Fitting a minibinder to a CopZ zinc binding domain-containing protein

An exposed strand edge needs backbone hydrogen bonds, while exposed aromatic rings need nonpolar cover. This site, on a CopZ zinc binding domain-containing protein from Desulfobacterales, presents both side by side, and an 86-residue minibinder has to satisfy them together. All structures and binding outcomes here are a computer model's predictions, not measurements.

Target sequence: MTHQIEVIVKCPNCGKSLMNPSVQVDNLPSIELEAVIENKKGRIYLSQIYGSYNKVFEGVDDIPDAVVQCACPFCHDLLPIVKTCTCKAPVASVNLALGGSVNFCTRNGCKGHSLEFENSDDAFKLFLDRDESRYL

Starting binder: NNKNITEKEQKKLQRDYDRLLELVIKALIKDGLEIYSIKETRKKGKLTAVIEAIDKKTGLLDKIITIVAVWKNGKIAMRIDHHQLN

This is the structural model for those sequences.
Amino acid sequence: MTHQIEVIVKCPNCGKSLMNPSVQVDNLPSIELEAVIENKKGRIYLSQIYGSYNKVFEGVDDIPDAVVQCACPFCHDLLPIVKTCTCKAPVASVNLALGGSVNFCTRNGCKGHSLEFENSDDAFKLFLDRDESRYL
Amino acid sequence: NNKNITEKEQKKLQRDYDRLLELVIKALIKDGLEIYSIKETRKKGKLTAVIEAIDKKTGLLDKIITIVAVWKNGKIAMRIDHHQLN
Repeated sequence: MTHQIEVIVKCPNCGKSLMNPSVQVDNLPSIELEAVIENKKGRIYLSQIYGSYNKVFEGVDDIPDAVVQCACPFCHDLLPIVKTCTCKAPVASVNLALGGSVNFCTRNGCKGHSLEFENSDDAFKLFLDRDESRYL
Repeated sequence: NNKNITEKEQKKLQRDYDRLLELVIKALIKDGLEIYSIKETRKKGKLTAVIEAIDKKTGLLDKIITIVAVWKNGKIAMRIDHHQLN
């Protein structure tokens, strides 16, 4: 059994779940986003596992180091940009269903993620729900 | 902002930070990593750790994790940065 953190995320703008069980990444439901890469439109499917950088591209090419413009597939709004990564690409954000947010670098191949919470209880819920044996 | 924290609030911040730090370290060990270093900065209203974890099988640095806990607007905001190296 893996002790990795599995995130359930929703659009920060419209609130709809971004989880897609029909396209799997890491053998789990994926996070589905609209993607624009070099003016071509398609889909990108990210891993539900926090810290996994595995992904699937549909209708656009998997171009190393390209910046992917990400949007919600339901409301079509661009994901908010919350900062600039150390690699200089924009960092996009989605909301955790249980509270907080997941931030990820939009450069294809960059391995930077973060979790943010407005309060400590939301952070503890994420860790405790994944592995109760961590206290033993 | 965080300079207006009371002594009682600072103690709560430190307890919650210490708990998060312990949970993250335990998760890293359960993922088969070894803790190479932890560098902490403990300031009034802001606590930070930088954790370097190595893959036990290869001996190479695998992840850098940064934990930040900040007293903000009467709550403890938390951030966990995850940078994968391999």

The binder's fourth strand pairs with the target's edge, with backbone hydrogen bonds running from binder Ile76, Met78, Ile80, His82 and Gln84 to target Ser120, Phe117, Leu115, His113 and Lys111, respectively. Its first helix covers target Phe124 and Phe127. Each mutant is compared with the reference, the best design so far, which is initially the starting binder.

K11E+K30L+T41I leaves computed binding about where it was. Binder positions 11 and 41 have no lasting contact with the target, and leucine at helix position 30 rests against target His3 as the lysine did. The changes are not kept.

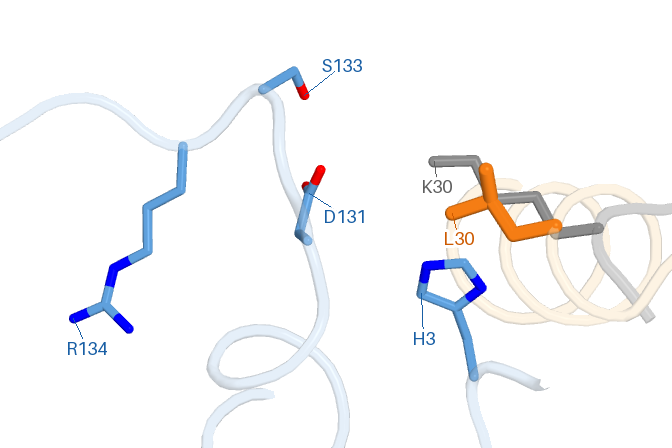
K30L near target His3 and Asp131, with the old side chain gray, the new one orange and target residues blue. Each close-up shows one of several predicted models, with close polar atoms joined by dashes; the text goes by what most predictions agree on, which may be fewer bonds.

D16E+M78H+H82V is far less likely to bind, by the model. In the reference, binder Asp16 hydrogen-bonds to target Ser120, Met78 lies against target Ser120 and Phe124, and His82 meets target Tyr50. The mutant cannot be placed reliably, so a polar histidine being unsuited to the methionine's place is only one possible cause.

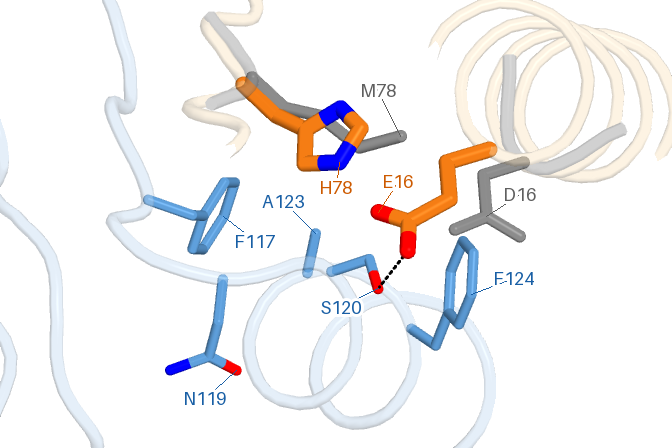
M78H and D16E with target Phe117, Ser120 and Phe124.

D81E+H82K+Q84R is predicted to bind more weakly. The end of the binder strand loses its backbone bonds to target His113 and Lys111 and its packing against target Tyr50 and Tyr53. The new Arg84 also puts a positive charge near target Lys111, which may help loosen the pairing.

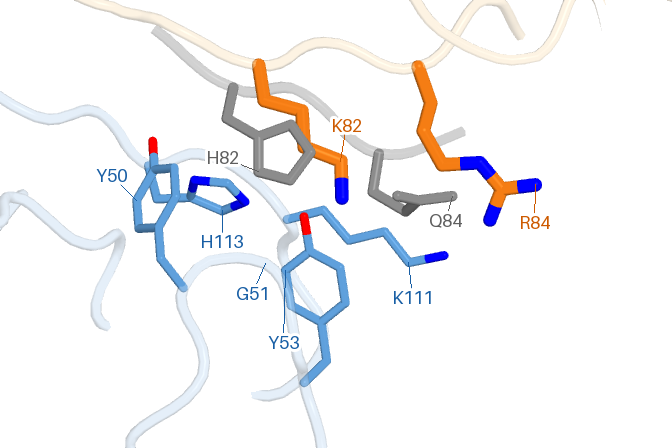
H82K and Q84R with target Tyr50, Tyr53, Lys111 and His113.

A27Y+L47P+I76V is expected to enhance affinity. Where the binder helix's Ala27 made no steady contact, tyrosine reaches target Ile5 and Phe127 and hydrogen-bonds to the backbone of target Tyr50. Binder Val76 preserves the isoleucine's contacts, Pro47 is off the interface, and the strand gains contacts with target Tyr53, Glu118 and Asn119. Filling unused space with a ring is a plausible explanation, though the changes are not separated. This mutant becomes the reference.

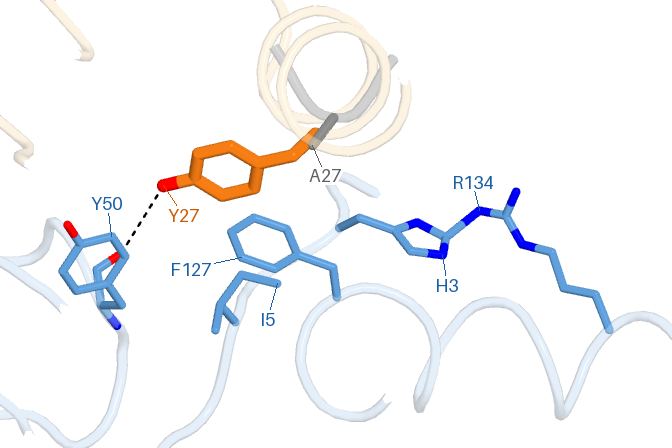
A27Y with target Ile5, Tyr50 and Phe127.

With L20V+V24W+K30R, computed binding goes down sharply. Binder Arg30 retains the lysine's salt bridge to target Asp131, Val20 shifts from target Phe127 to Phe124, and Trp24 adds contacts with target Ile5 and Tyr50. However, binder Leu23 and Met78 lose target Phe124, and Tyr27 loses its hydrogen bond. The bulky indole may be wedging the helix out of position.

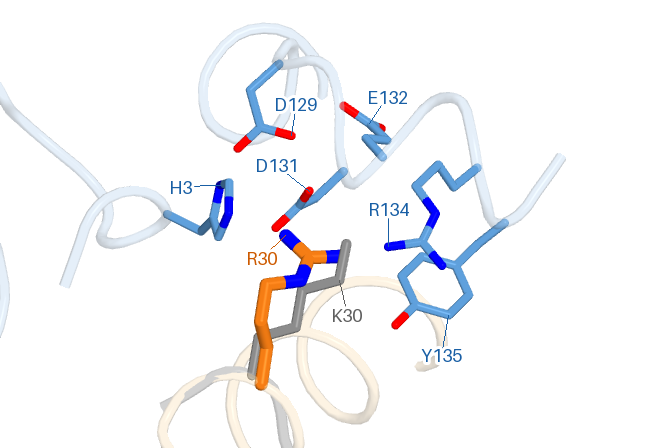
K30R with target His3 and Asp131.

R19Q+A77K+M78N is predicted to destabilize the complex severely, and no dependable arrangement emerges. Binder Arg19 and Met78 both cover target Phe124 in the reference, while Ala77 touches target Glu118. Shorter, polar amides would probably cover that phenyl ring poorly.

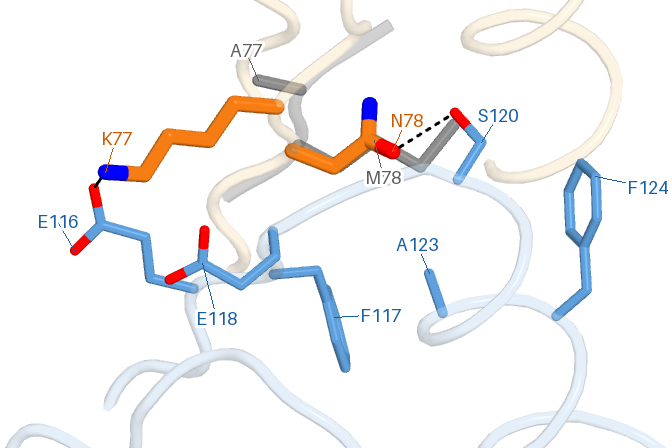
M78N and A77K with target Glu118, Ser120 and Phe124.

L23F+Y27L+D31T is expected to reduce affinity. On the binder helix, Phe23 keeps target Phe127 and Leu128 but loses Phe124, and Leu27 gives up target Phe127 and the bond to Tyr50. New contacts with target His3 and Tyr135 apparently do not make up for the thinner cover over the two phenylalanines.

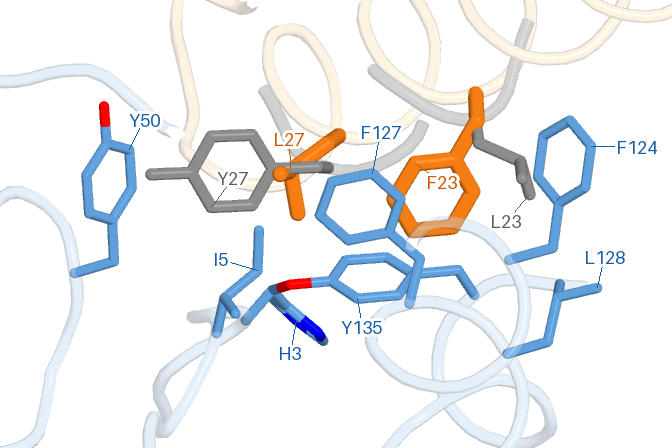
Y27L and L23F with target Ile5, Tyr50, Phe124 and Phe127.

Computed binding also goes down for L20F+K72E+I80V. Binder Phe20 spreads across target Ala123, Phe124 and Phe127, but Leu23 and Met78 each lose one of those rings, suggesting competition for the same surface. The smaller Val80 stays paired with target Leu115, trades target Phe117 for Phe127 and loses a hydrogen bond to target Tyr50. Binder position 72 is peripheral.

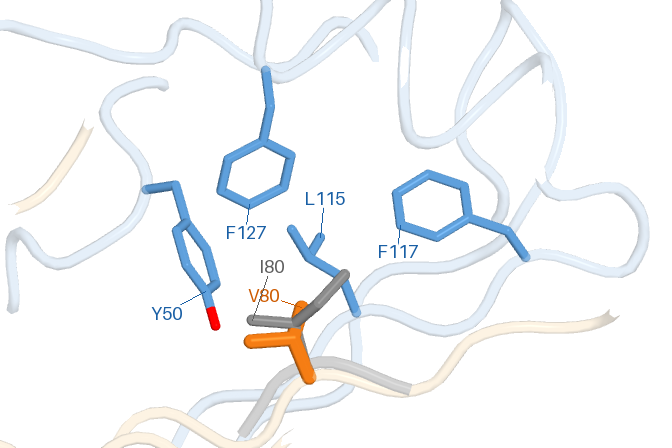
I80V with target Tyr50, Leu115, Phe117 and Phe127.

D31P+K72M+M78L makes no clear difference to predicted affinity and is not kept. Binder Leu78 holds the backbone bond to target Phe117 while losing touch with Phe124, so another nonpolar chain seems acceptable here. The other two changes lie at the margin. Binder Tyr27 loses its hydrogen bond without an evident net cost.

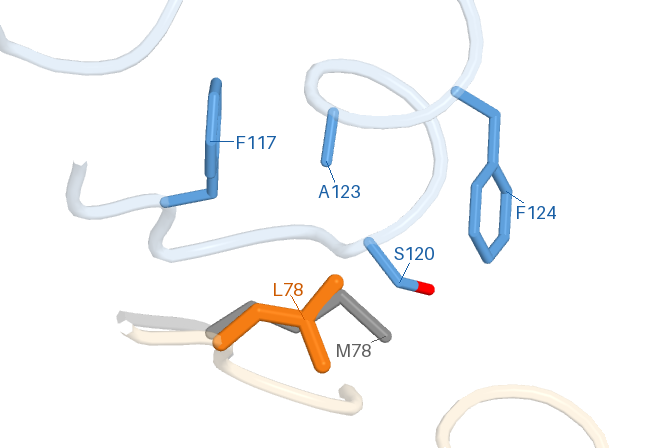
M78L with target Phe117, Ser120 and Phe124.

L20V+R79K+D81E is less likely to bind, by the model. Two salt bridges appear, from binder Lys79 to target Glu116 and from binder Glu81 to target Lys83. Meanwhile, binder Val20 moves from target Phe127 to Phe124, Met78 loses that second ring, and Ile80 stops packing against target Leu115. Ion pairs compete with water and may not repay the disturbed nonpolar packing.

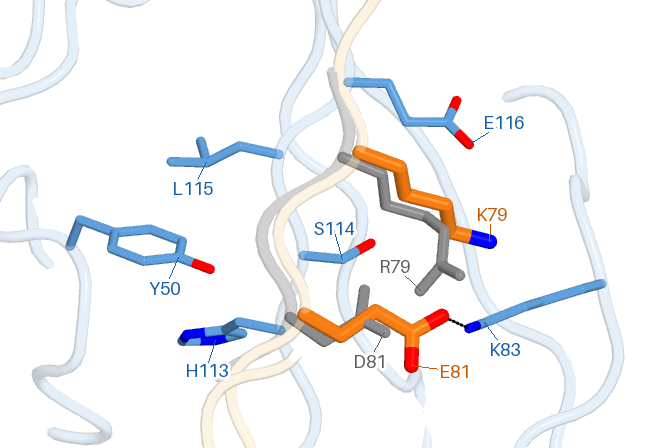
R79K and D81E with target Lys83, Ser114 and Glu116.

For L23F+D31Q+V76G, predicted affinity falls steeply, leaving no trustworthy bound structure. In the reference, binder Leu23 fits against target Phe124, Phe127 and Leu128, Val76 pairs with target Ser120, and Asp31 only grazes the target. Flexible glycine could fray the strand, and the larger ring could crowd the helix.

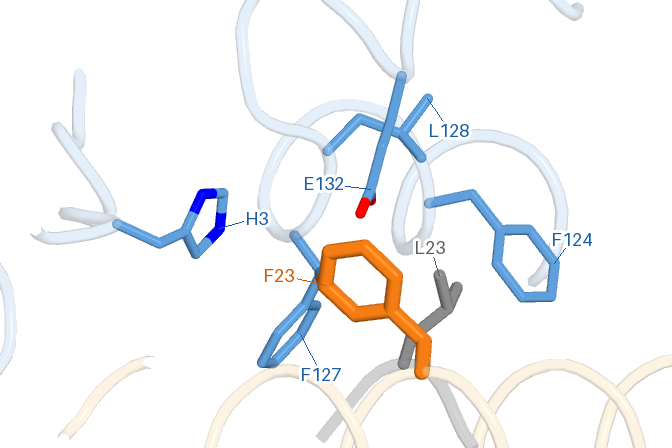
L23F with target Phe124, Phe127 and Leu128.

L20F+Y27H+K30Y is predicted to bind about as tightly as the reference, which stays. Binder Phe20 adds target Ala123, His27 keeps only target Ile5, and Tyr30 gives up target His3 and Asp131. Gains along the strand, including a salt bridge from binder Asp81 to target Lys83, may offset the losses. Phenylalanine at binder position 20 is thus tolerated in some company.

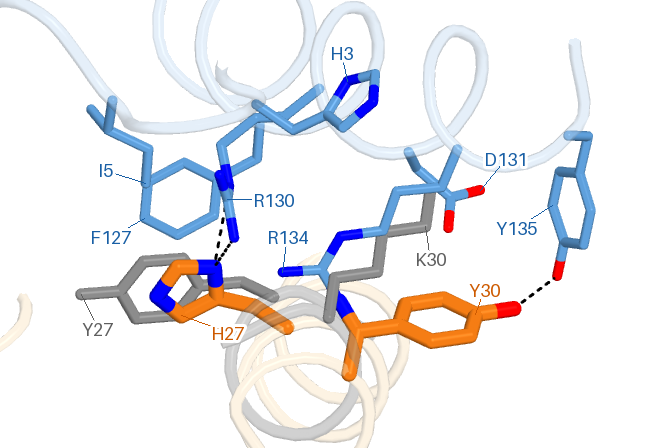
K30Y and Y27H with target His3, Ile5, Phe127 and Asp131.

V24I+K26E+H83R is predicted to stabilize the complex. Binder His83 scarcely reached the target, whereas the longer arginine hydrogen-bonds to target Thr86. Binder Ile24 stays on target Phe127 as Leu20 and Tyr27 leave it, and Glu26 makes no steady contact. The new bond and the larger aliphatic chain could both contribute. All three changes pass into the new reference.

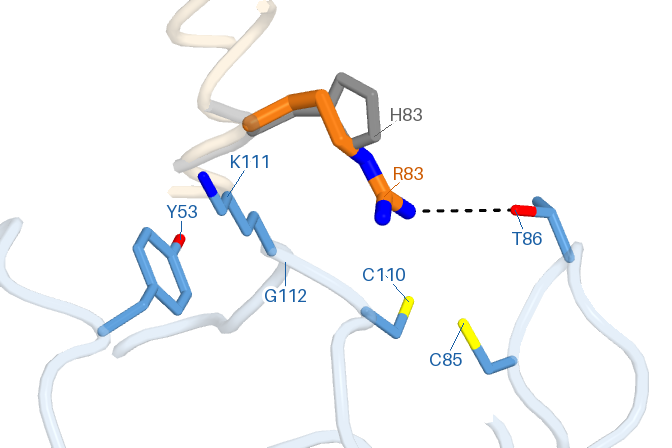
H83R with target Thr86, Lys111 and Gly112.

E26S+D31E+A77L is expected to reduce affinity greatly. Binder Leu77 touches target Glu118 as alanine did, Ser26 stays off the interface, and Glu31 merely brushes the target's amino-terminal segment. The contacts do not explain this loss.

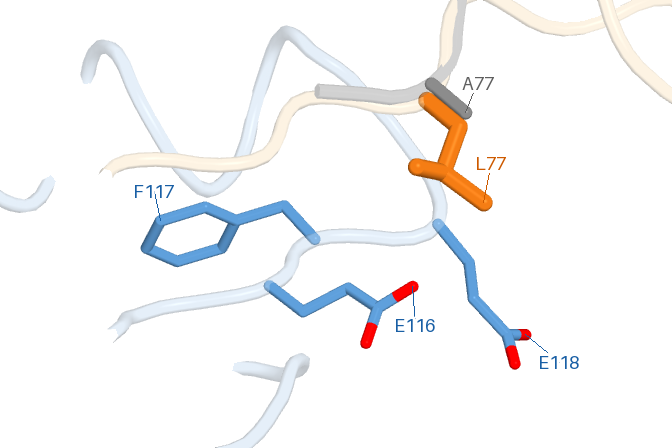
A77L with target Glu116, Phe117 and Glu118.

D16E+V76L+H82Q makes binding much less likely in the model, which finds no convincing placement. In the reference, binder His82 nestles among target Tyr50, Gly51, Tyr53 and His113, a fit that glutamine may not reproduce without a ring. Binder Asp16 and Val76 both meet target Ser120, where extra length could also be awkward.

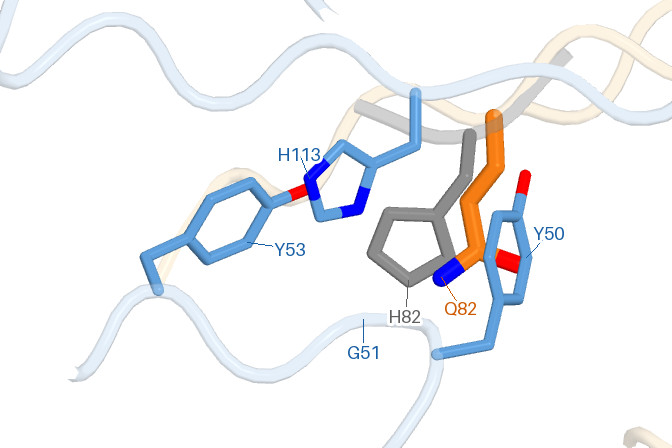
H82Q with target Tyr50, Gly51, Tyr53 and His113.

I24V+Y27F+I80V is predicted to bind more weakly. Each change trims one heavy atom. Binder Val24 still touches target Phe127, but Phe27 loses both packing and hydrogen bonding to target Tyr50, and Val80 loses target Phe117 while its backbone gains a bond to Tyr50. Together these suggest a less well-filled interface.

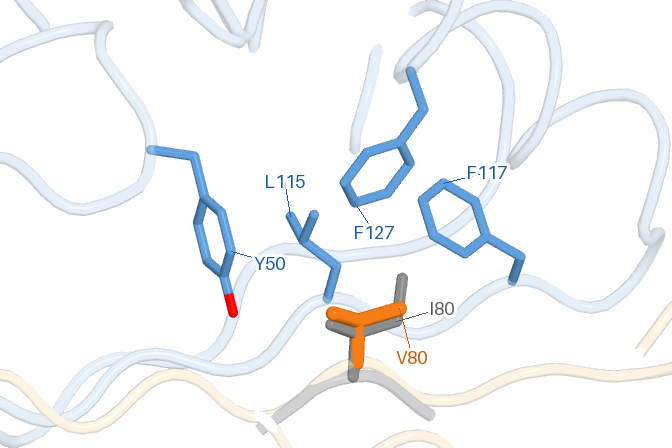
I80V with target Tyr50, Leu115, Phe117 and Phe127.

With Y27L+K75Q+A77S, computed binding goes down a long way. Binder Gln75 and Ser77 add hydrogen bonds around target Glu118 and Asn119. However, binder Leu27 leaves target Ile5 and Tyr50 for Phe127, and His82 loses contacts with target Gly51 and Tyr53. The added polar bonds seem a poor exchange for that packing.

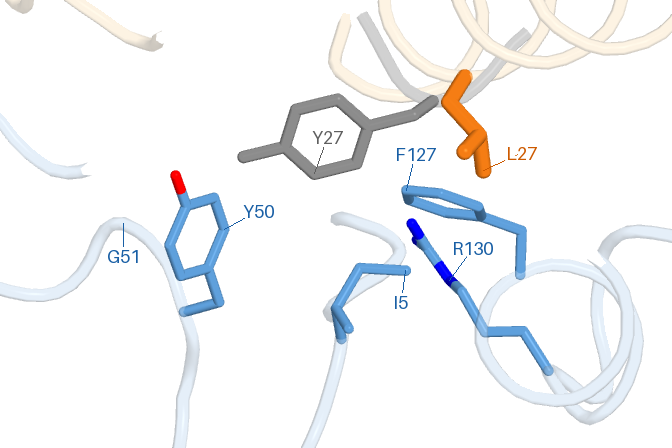
Y27L with target Ile5, Tyr50 and Phe127.

The best design overall carries V24I+K26E+A27Y+L47P+I76V+H83R. It has a confidently modelled interface and is predicted to bind far more tightly than the starting binder.

Final binder: NNKNITEKEQKKLQRDYDRLLELIIEYLIKDGLEIYSIKETRKKGKPTAVIEAIDKKTGLLDKIITIVAVWKNGKVAMRIDHRQLN

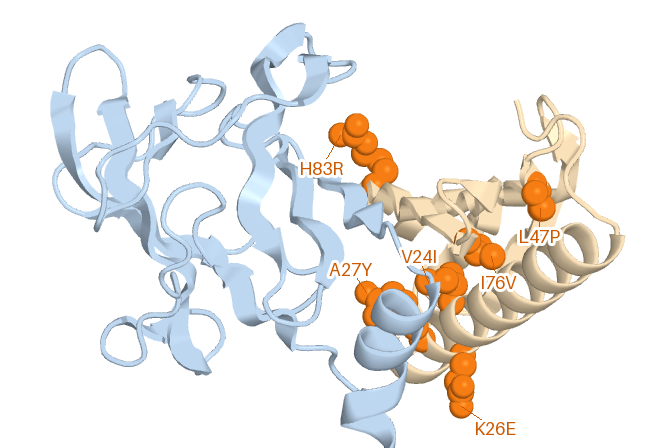
The whole final complex, with the target pale blue, the binder pale orange and side chains that differ from the start as orange spheres.

The predictions favor a binder strand paired along the target from Lys111 to Ser120, although side-chain preferences are inferences because the changes always came in groups. On the binder, that means a β-branched residue at 76, alanine at 77, methionine or leucine at 78, isoleucine at 80, histidine at 82, arginine at 83 and glutamine at 84. On its helix, they favor Asp16 bonded to target Ser120, with Arg19 and medium-sized nonpolar chains at 23 and 24 covering target Phe124 and Phe127. Binder position 20 accepts leucine or phenylalanine, and 27 does best with a polar ring, tyrosine or perhaps histidine, against target Ile5.

The predictions disfavor mutants carrying a polar residue at binder position 78, glycine or leucine at 76, glutamate at 16, valine at 20, large rings at 23 or 24, leucine at 27, or any of the tested replacements for Ala77 and His82. They also argue against gaining salt bridges or hydrogen bonds at the expense of packing around the target's aromatic rings.